# A minibinder for the beta subunit of phenylalanyl-tRNA synthetase

A phenylalanine on a loop near the start of the target chain offers its ring to any binder that settles there. The target is the beta subunit of phenylalanyl-tRNA synthetase from Mycoplasmatota, possibly a single domain of it, and the binder is a helical protein of 64 residues. All structures and binding effects described here are computed predictions, not laboratory measurements.

Target sequence: MILVHKLSNQFKNCTLLSIDTRVKITQKITIENYLFLFDDQGNVGSINVFDDEDILSASEKRFFSLNEHLSNKVKAKATQANLKINDSKKFVYVEILKREVHPKSEKLFVLTLSDGQKEFQVVTNTLDSTEGKVVLVALPGSITALGAEILEGKMLDVTSSGMLVGYSSLGFAQEGLVFGSLENIGKEFQI

Starting binder: MDFYEKKEELKEEYGMSEKEVLQYFKDYMKENGLDLGDLILFFKRNFPNFDYDFDDVEPEEEEF

Structure prediction before any mutation:
Amino acid sequence: MILVHKLSNQFKNCTLLSIDTRVKITQKITIENYLFLFDDQGNVGSINVFDDEDILSASEKRFFSLNEHLSNKVKAKATQANLKINDSKKFVYVEILKREVHPKSEKLFVLTLSDGQKEFQVVTNTLDSTEGKVVLVALPGSITALGAEILEGKMLDVTSSGMLVGYSSLGFAQEGLVFGSLENIGKEFQI
Amino acid sequence: MDFYEKKEELKEEYGMSEKEVLQYFKDYMKENGLDLGDLILFFKRNFPNFDYDFDDVEPEEEEF
């Protein structure tokens, strides 16, 4: 999933494409209206796409995910520049298998999550993330509507491999976590 | 505006610190009625080594 922020026209009608926020940006290259931002190994972290009518018209939202056609166009442009895109999942429905109080904070919870194929751990401060529910998670490499970059890290010595996602994190006015059902497990949420 | 060219000009020709350059762009955005959130998004990805102070911009997310 490639995520897009539309910036104001003072940024040359830039659509800021977020590929993988885990990539340490050290280099840039321009091919036509694409400015690629990448690491020393040619892994693309993000792309400025200036004044591109196809991307600008793809959604009325300021923050959205590219469709398959536009994603393939972006990947083809990256290949032309001899760059690599890791098109990883960003927002995935998961089941809460276990919830434990954090060993170092009564205000935090350690969740064991499943996407239907693997289990992983997230630390959360949310109260309604209870066992048996299906929730949306932002995986490492994701970005939110307000520009928060999601990375794997430690919260008071406990590993957290994502962030539970509220509607506001996706750019919607609705409050609260995004809940799903059992049939959603392992599926991406498109914006 | 070309933010890459302007940033280079402010640092090399005018001797601005990173904080002074950032304040210049914040003022530019405010004077033109532009969303400071766009500045944050652009700068975090385009200038990753820049010393940022965004305390006067949109609040950080509190849930995680």

That phenylalanine is target F11, and binder F3, M29, D38 and F42 initially lie against it. The binder's third helix also reaches the neighboring strands, while its tail ends in a pocket lined by target L108, M155 and M163. Mutations are always in the binder, and each mutant is compared with the parent sequence, the best design so far.

## The tail and the helical body

What happens when V21A, at a helix 2 site with no steady target contact, accompanies F64Y, whose original ring fills the tail pocket beside target L108, V123, M155 and M163? Predicted binding is stronger, and both mutations enter the parent sequence. A21 stays clear of the target, while Y64 shifts onto target T126, L164 and L177, giving up the backbone hydrogen bonds to T124 and N125. Either mutation could be responsible for the gain.

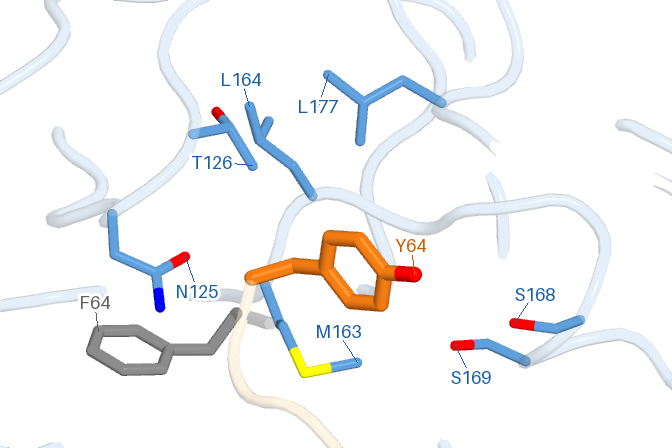
F64Y near target T126, L164 and L177, with the old side chain gray, the new one orange and target residues blue. The close-ups each come from a single predicted structure, whose polar contacts are dashed; a bond that most other predictions lack is treated as absent in the text.

Does K11L matter, given that this helix 1 lysine has no lasting contact with the target? The mutant outperforms its parent in silico, so L11 is carried forward. The leucine makes no contact either. It may stabilize the binder's own helix, though the interface offers no clear explanation.

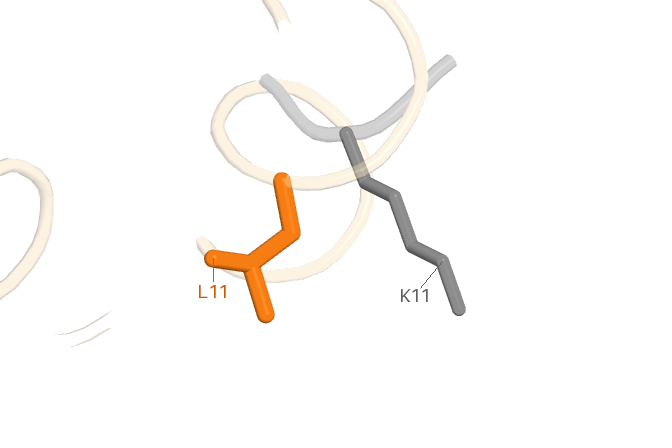
K11L, with no target residue near enough to draw.

Binder Y4 in helix 1 rests on target K28 and L35, and the backbone of E63 in the tail hydrogen-bonds to target N125. How does Y4F with E63D fare? It scores far below the parent and is dropped. F4 keeps L35 but loses K28, and D63 lies against T126 without the backbone bond. Losing the hydroxyl or shortening the acid could each be costly.

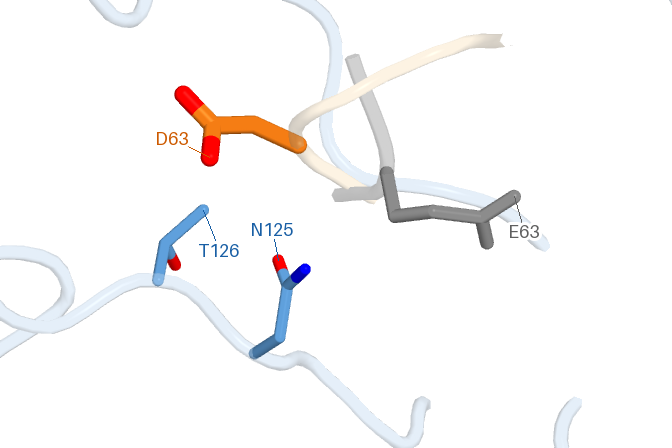
E63D beside target N125 and T126.

## Around the F11 loop and the neighboring strands

Binder M1 pairs its backbone with target Q10. D38 in helix 3 touches target L7 and F11, hydrogen-bonds to S8 and forms a salt bridge with R62. What follows from M1Q plus D38Q? The predicted loss is large, and neither is kept. The mutant cannot be placed reliably on the target, so its contacts are unknown. Glutamine lacks the charge that pairs with R62, a plausible cause, although M1Q may contribute.

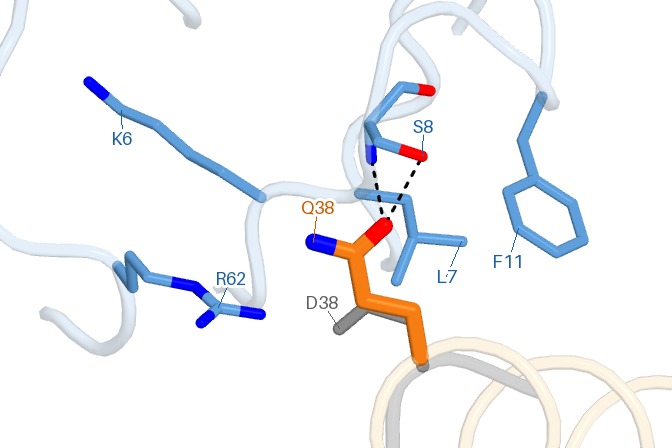
D38Q with target L7, S8, F11 and R62.

What about Q23E, which adds a charge in helix 2 where the glutamine makes no steady target contact? This mutant is predicted to bind much more weakly and is set aside. E23 also stays off the target, and the small shifts at binder R45 do not account for the result. Extra charge on an already acidic binder might disturb its fold.

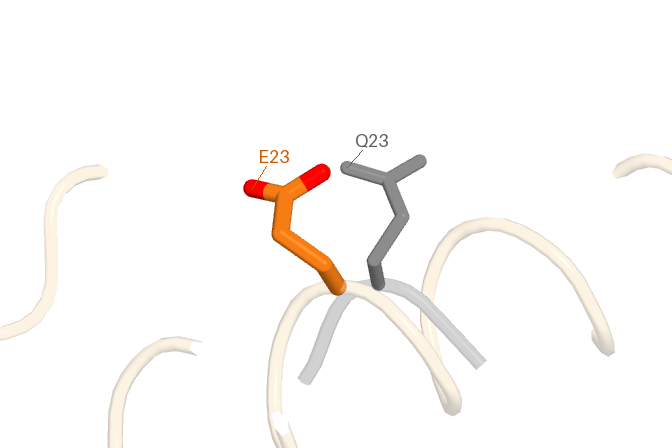
Q23E, with no target residue within drawing range.

Binder Y4 lies on target K28 and L35, and L41 in helix 3 on target H5 and G147. What do Y4L and L41Q do together? They underperform badly in silico, leaving the parent unchanged. L4 only grazes L35 and F50, while Q41 keeps its neighbors and adds a hydrogen bond to H5. That bond probably cannot repay the lost ring, the lost hydrophobic side chain at 41, or both.

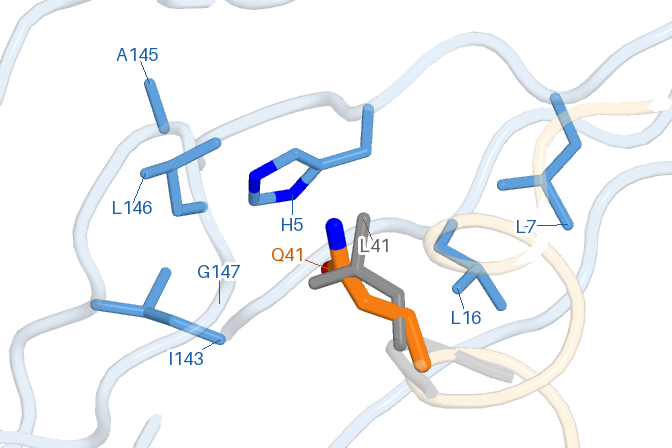
L41Q among target H5, L7, L16 and G147.

## Helix 2 and the acidic tail

Neither L22 in helix 2 nor E62 in the tail holds a steady target contact. How does the binder respond to L22F with E62K? The result is a predicted gain, and both join the parent sequence. F22 remains outside the interface, the backbone of K62 hydrogen-bonds to target N125, and binder R45 now bonds to target S46 and lies against E149. Better core packing or less repulsion within the acidic tail could explain it, but the two mutations are not tested apart.

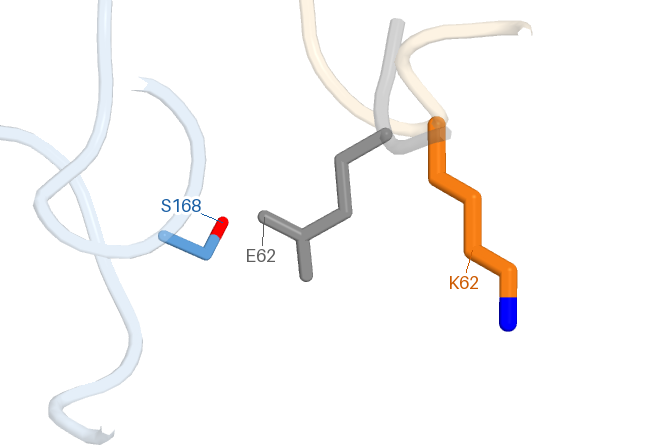
E62K near target S168.

## Helix 3 and its neighbors

Binder D38 touches target L7 and F11, bonds to the S8 backbone and pairs with R62. What is the effect of D38S alone? Predicted binding is far weaker, so aspartate stays. Serine preserves the packing and the backbone bond but loses the salt bridge, and binder D35 takes up R62 instead. Since D38Q also removes the charge, the likely lesson is that this spot needs an acid, and one nearby is a poor substitute.

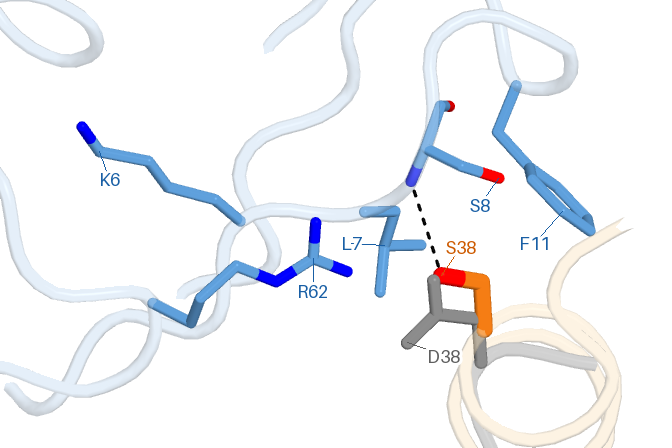
D38S facing target S8, F11 and R62.

Next door, binder L39 leans on target F11. How does L39M compare? It scores below the parent and is not retained. Methionine hardly reaches the ring, which suggests that branched leucine supports it better than a flexible, unbranched chain.

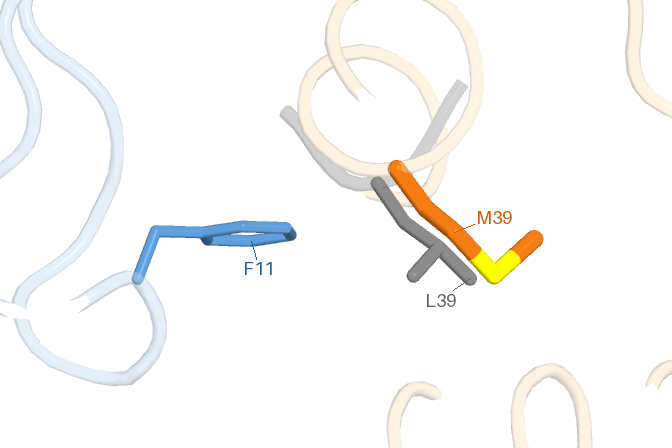
L39M next to target F11.

Binder L34, in the loop before helix 3, contacts target Q10, while L41 now rests on target H5 and L16. What comes of L34F with L41H? The pair is predicted to bind more weakly and is discarded. F34 still meets Q10, but binder Y28 no longer does. H41 keeps H5, trades L16 for L146 and bonds to the A145 backbone. As with Q41, a new hydrogen bond accompanies a loss, hinting that this position prefers a nonpolar residue, though neither mutation is isolated.

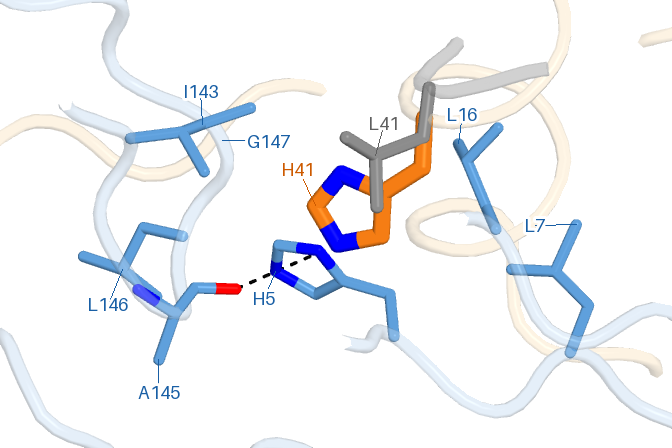
L41H with target H5, L16, A145 and L146.

Binder D2, near the chain's start, forms a salt bridge with target K12, and K44 in helix 3 forms one with target E149. Where does D2G with K44R lead? It brings a large predicted loss and goes no further. No dependable bound arrangement emerges. Arginine keeps the positive charge whereas glycine removes an acid and loosens the backbone, so D2G is the likelier cause, though this is unproven.

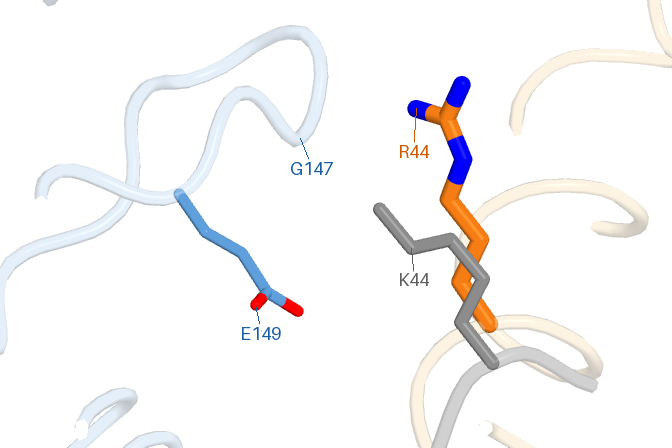
K44R near target G147 and E149.

## Contacts along the length of the binder

Binder F3 in helix 1 lies against target F11. In the current parent, Y64 occupies the pocket of target L108, M155 and M163, its backbone bonded to T124 and N125. What results from F3H with Y64F? The mutant falls far below the parent in silico and is rejected. F64 fills the pocket much as tyrosine does. H3 touches F11 and bonds through its backbone to Q10, while M1 loses its own bond there. Suspicion falls on the more polar ring beside F11.

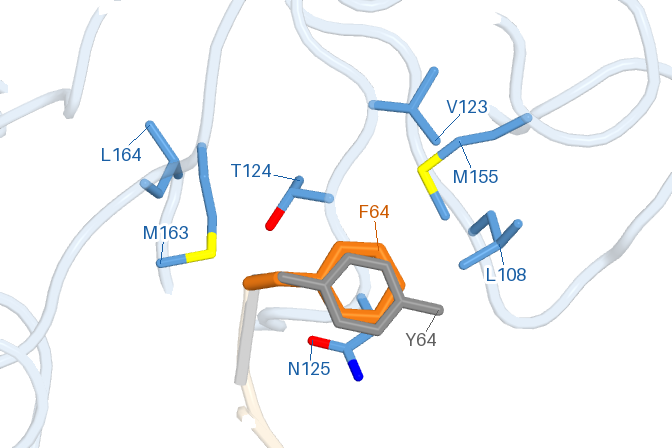
Y64F among target L108, T124, N125, M155 and M163.

Binder L34 touches target Q10. R45 in helix 3 reaches target I25, hydrogen-bonds to S46 and forms a salt bridge with E149. How do L34H and R45H fare together? Predicted binding is much weaker, and the parent stands. H34 retains Q10, and H45 keeps the S46 bond but settles by L16 and S18, away from E149. Histidine is shorter and mostly neutral, so the missing salt bridge is a reasonable suspect, with L34H not excluded.

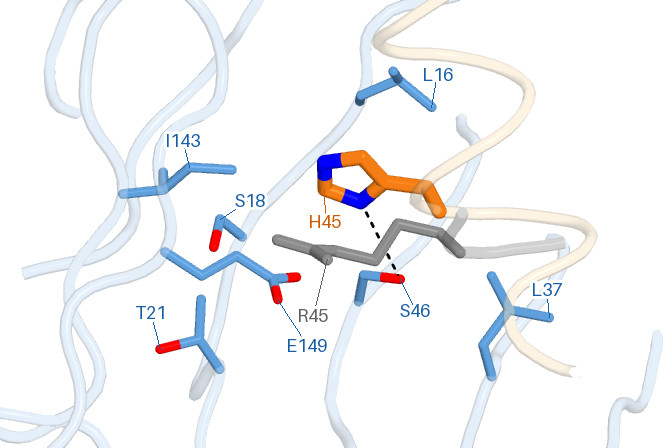
R45H with target L16, S18, S46 and E149.

What if F3H, at the ring that meets target F11, is paired with D35E, at a loop residue that only brushes target R62? The predicted loss is large, so both are left out. H3 touches Q10 and F11, E35 finds no steady partner, and binder Y4 loses target L35. Both mutants carrying H3 fare poorly with different companions, strengthening the inference that F11 favors a hydrophobic neighbor.

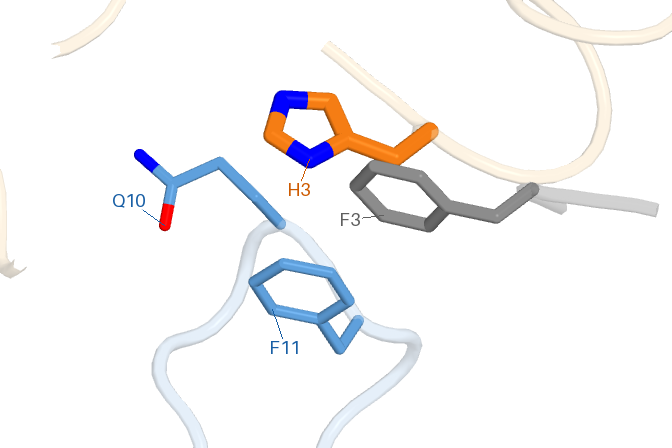
F3H beside target Q10 and F11.

Binder Y64 sits against target L108, N125, M155 and M163. What does Y64R change? The mutant scores about level with the parent, which keeps its tyrosine. R64 loses most of the packing but holds M163 and backbone bonds to T124 and N125, while binder K62 and E63 find new polar partners. These contacts may make up for the missing ring.

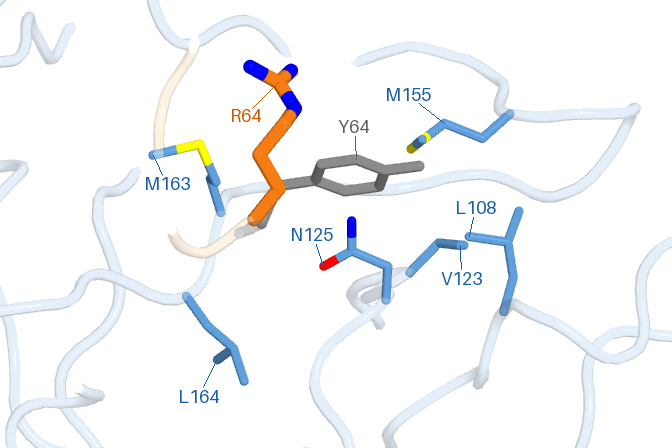
Y64R near target L108, N125, M155 and M163.

In helix 3, binder F42 covers target L7 and F11, and R45 engages target I25, S46 and E149. What is the outcome of F42A with R45L? The mutant underperforms heavily in silico and is not carried forward. A42 loses L7, and binder L39 slips off F11. L45 lies against L16, S46 and I143 but cannot pair with E149. The new hydrophobic contacts apparently fail to offset the missing ring, the missing charge, or both.

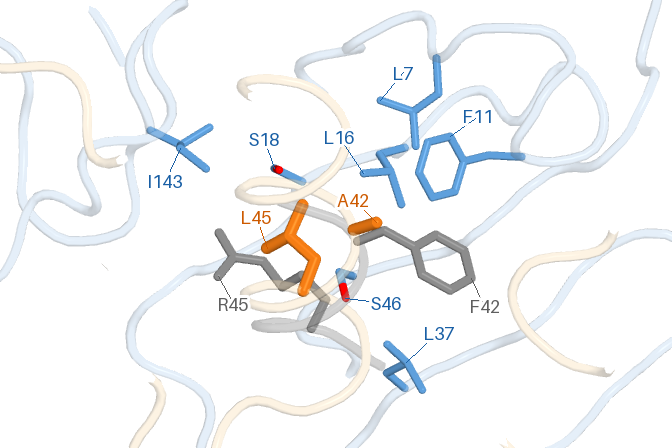
F42A and R45L with target L7, F11, L16, S46 and I143.

What does Y64F do by itself, where the tyrosine contacts target L108, N125, M155 and M163? Predicted binding is essentially unchanged, and Y64 remains. F64 keeps those contacts and adds V123 and T124, so the hydroxyl seems dispensable. This points to F3H as the cause of the loss when the two are combined. It also hints that V21A drives the gain seen with F64Y, although the surrounding sequence differs.

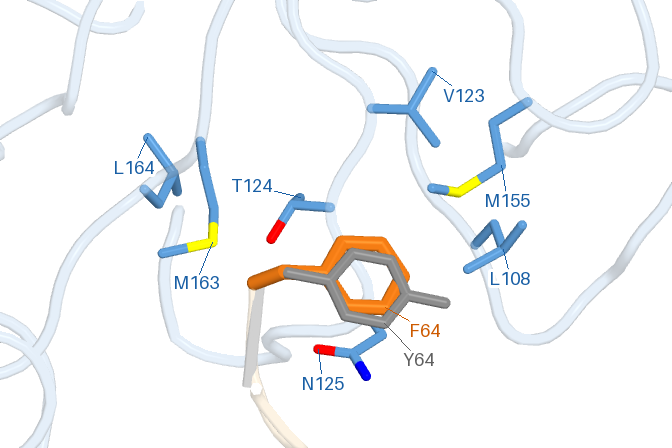
Y64F with target L108, V123, T124, M155 and M163.

## What this target favors

The best design is the mutant that introduces L22F and E62K, and it also carries K11L, V21A and F64Y. It scores far above the starting binder, with a confidently predicted interface.

Final binder: MDFYEKKEELLEEYGMSEKEAFQYFKDYMKENGLDLGDLILFFKRNFPNFDYDFDDVEPEEKEY

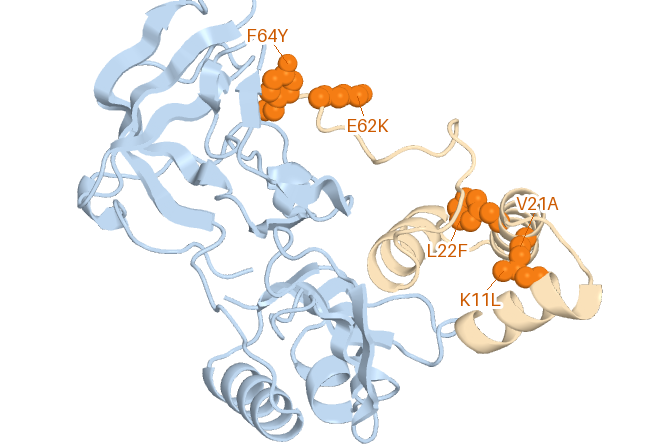
The whole final complex, with the target pale blue, the binder pale orange and side chains that differ from the start as orange spheres.

The predictions favor hydrophobic cover around target L7 and F11, supplied by aromatic rings at binder 3 and 42 and leucine at 39, with aspartate at 38 paired to target R62. Single mutations support positions 38 and 39 directly. Evidence from paired mutations, which is less certain, favors tyrosine at 4 against target K28 and L35, leucine at 41 against H5 and L16, an acid at 2 for K12, and arginine at 45 for S46 and E149.

Binder position 64 is tolerant: phenylalanine, tyrosine and arginine fare alike, and each can bond through its backbone to target T124 and N125. Every predicted gain includes a more hydrophobic or smaller residue at a site away from the target, so the binder's own helices deserve attention too. The predictions argue against neutralizing D38, placing glutamate at 23, and trading hydrophobic packing or salt bridges for an extra hydrogen bond.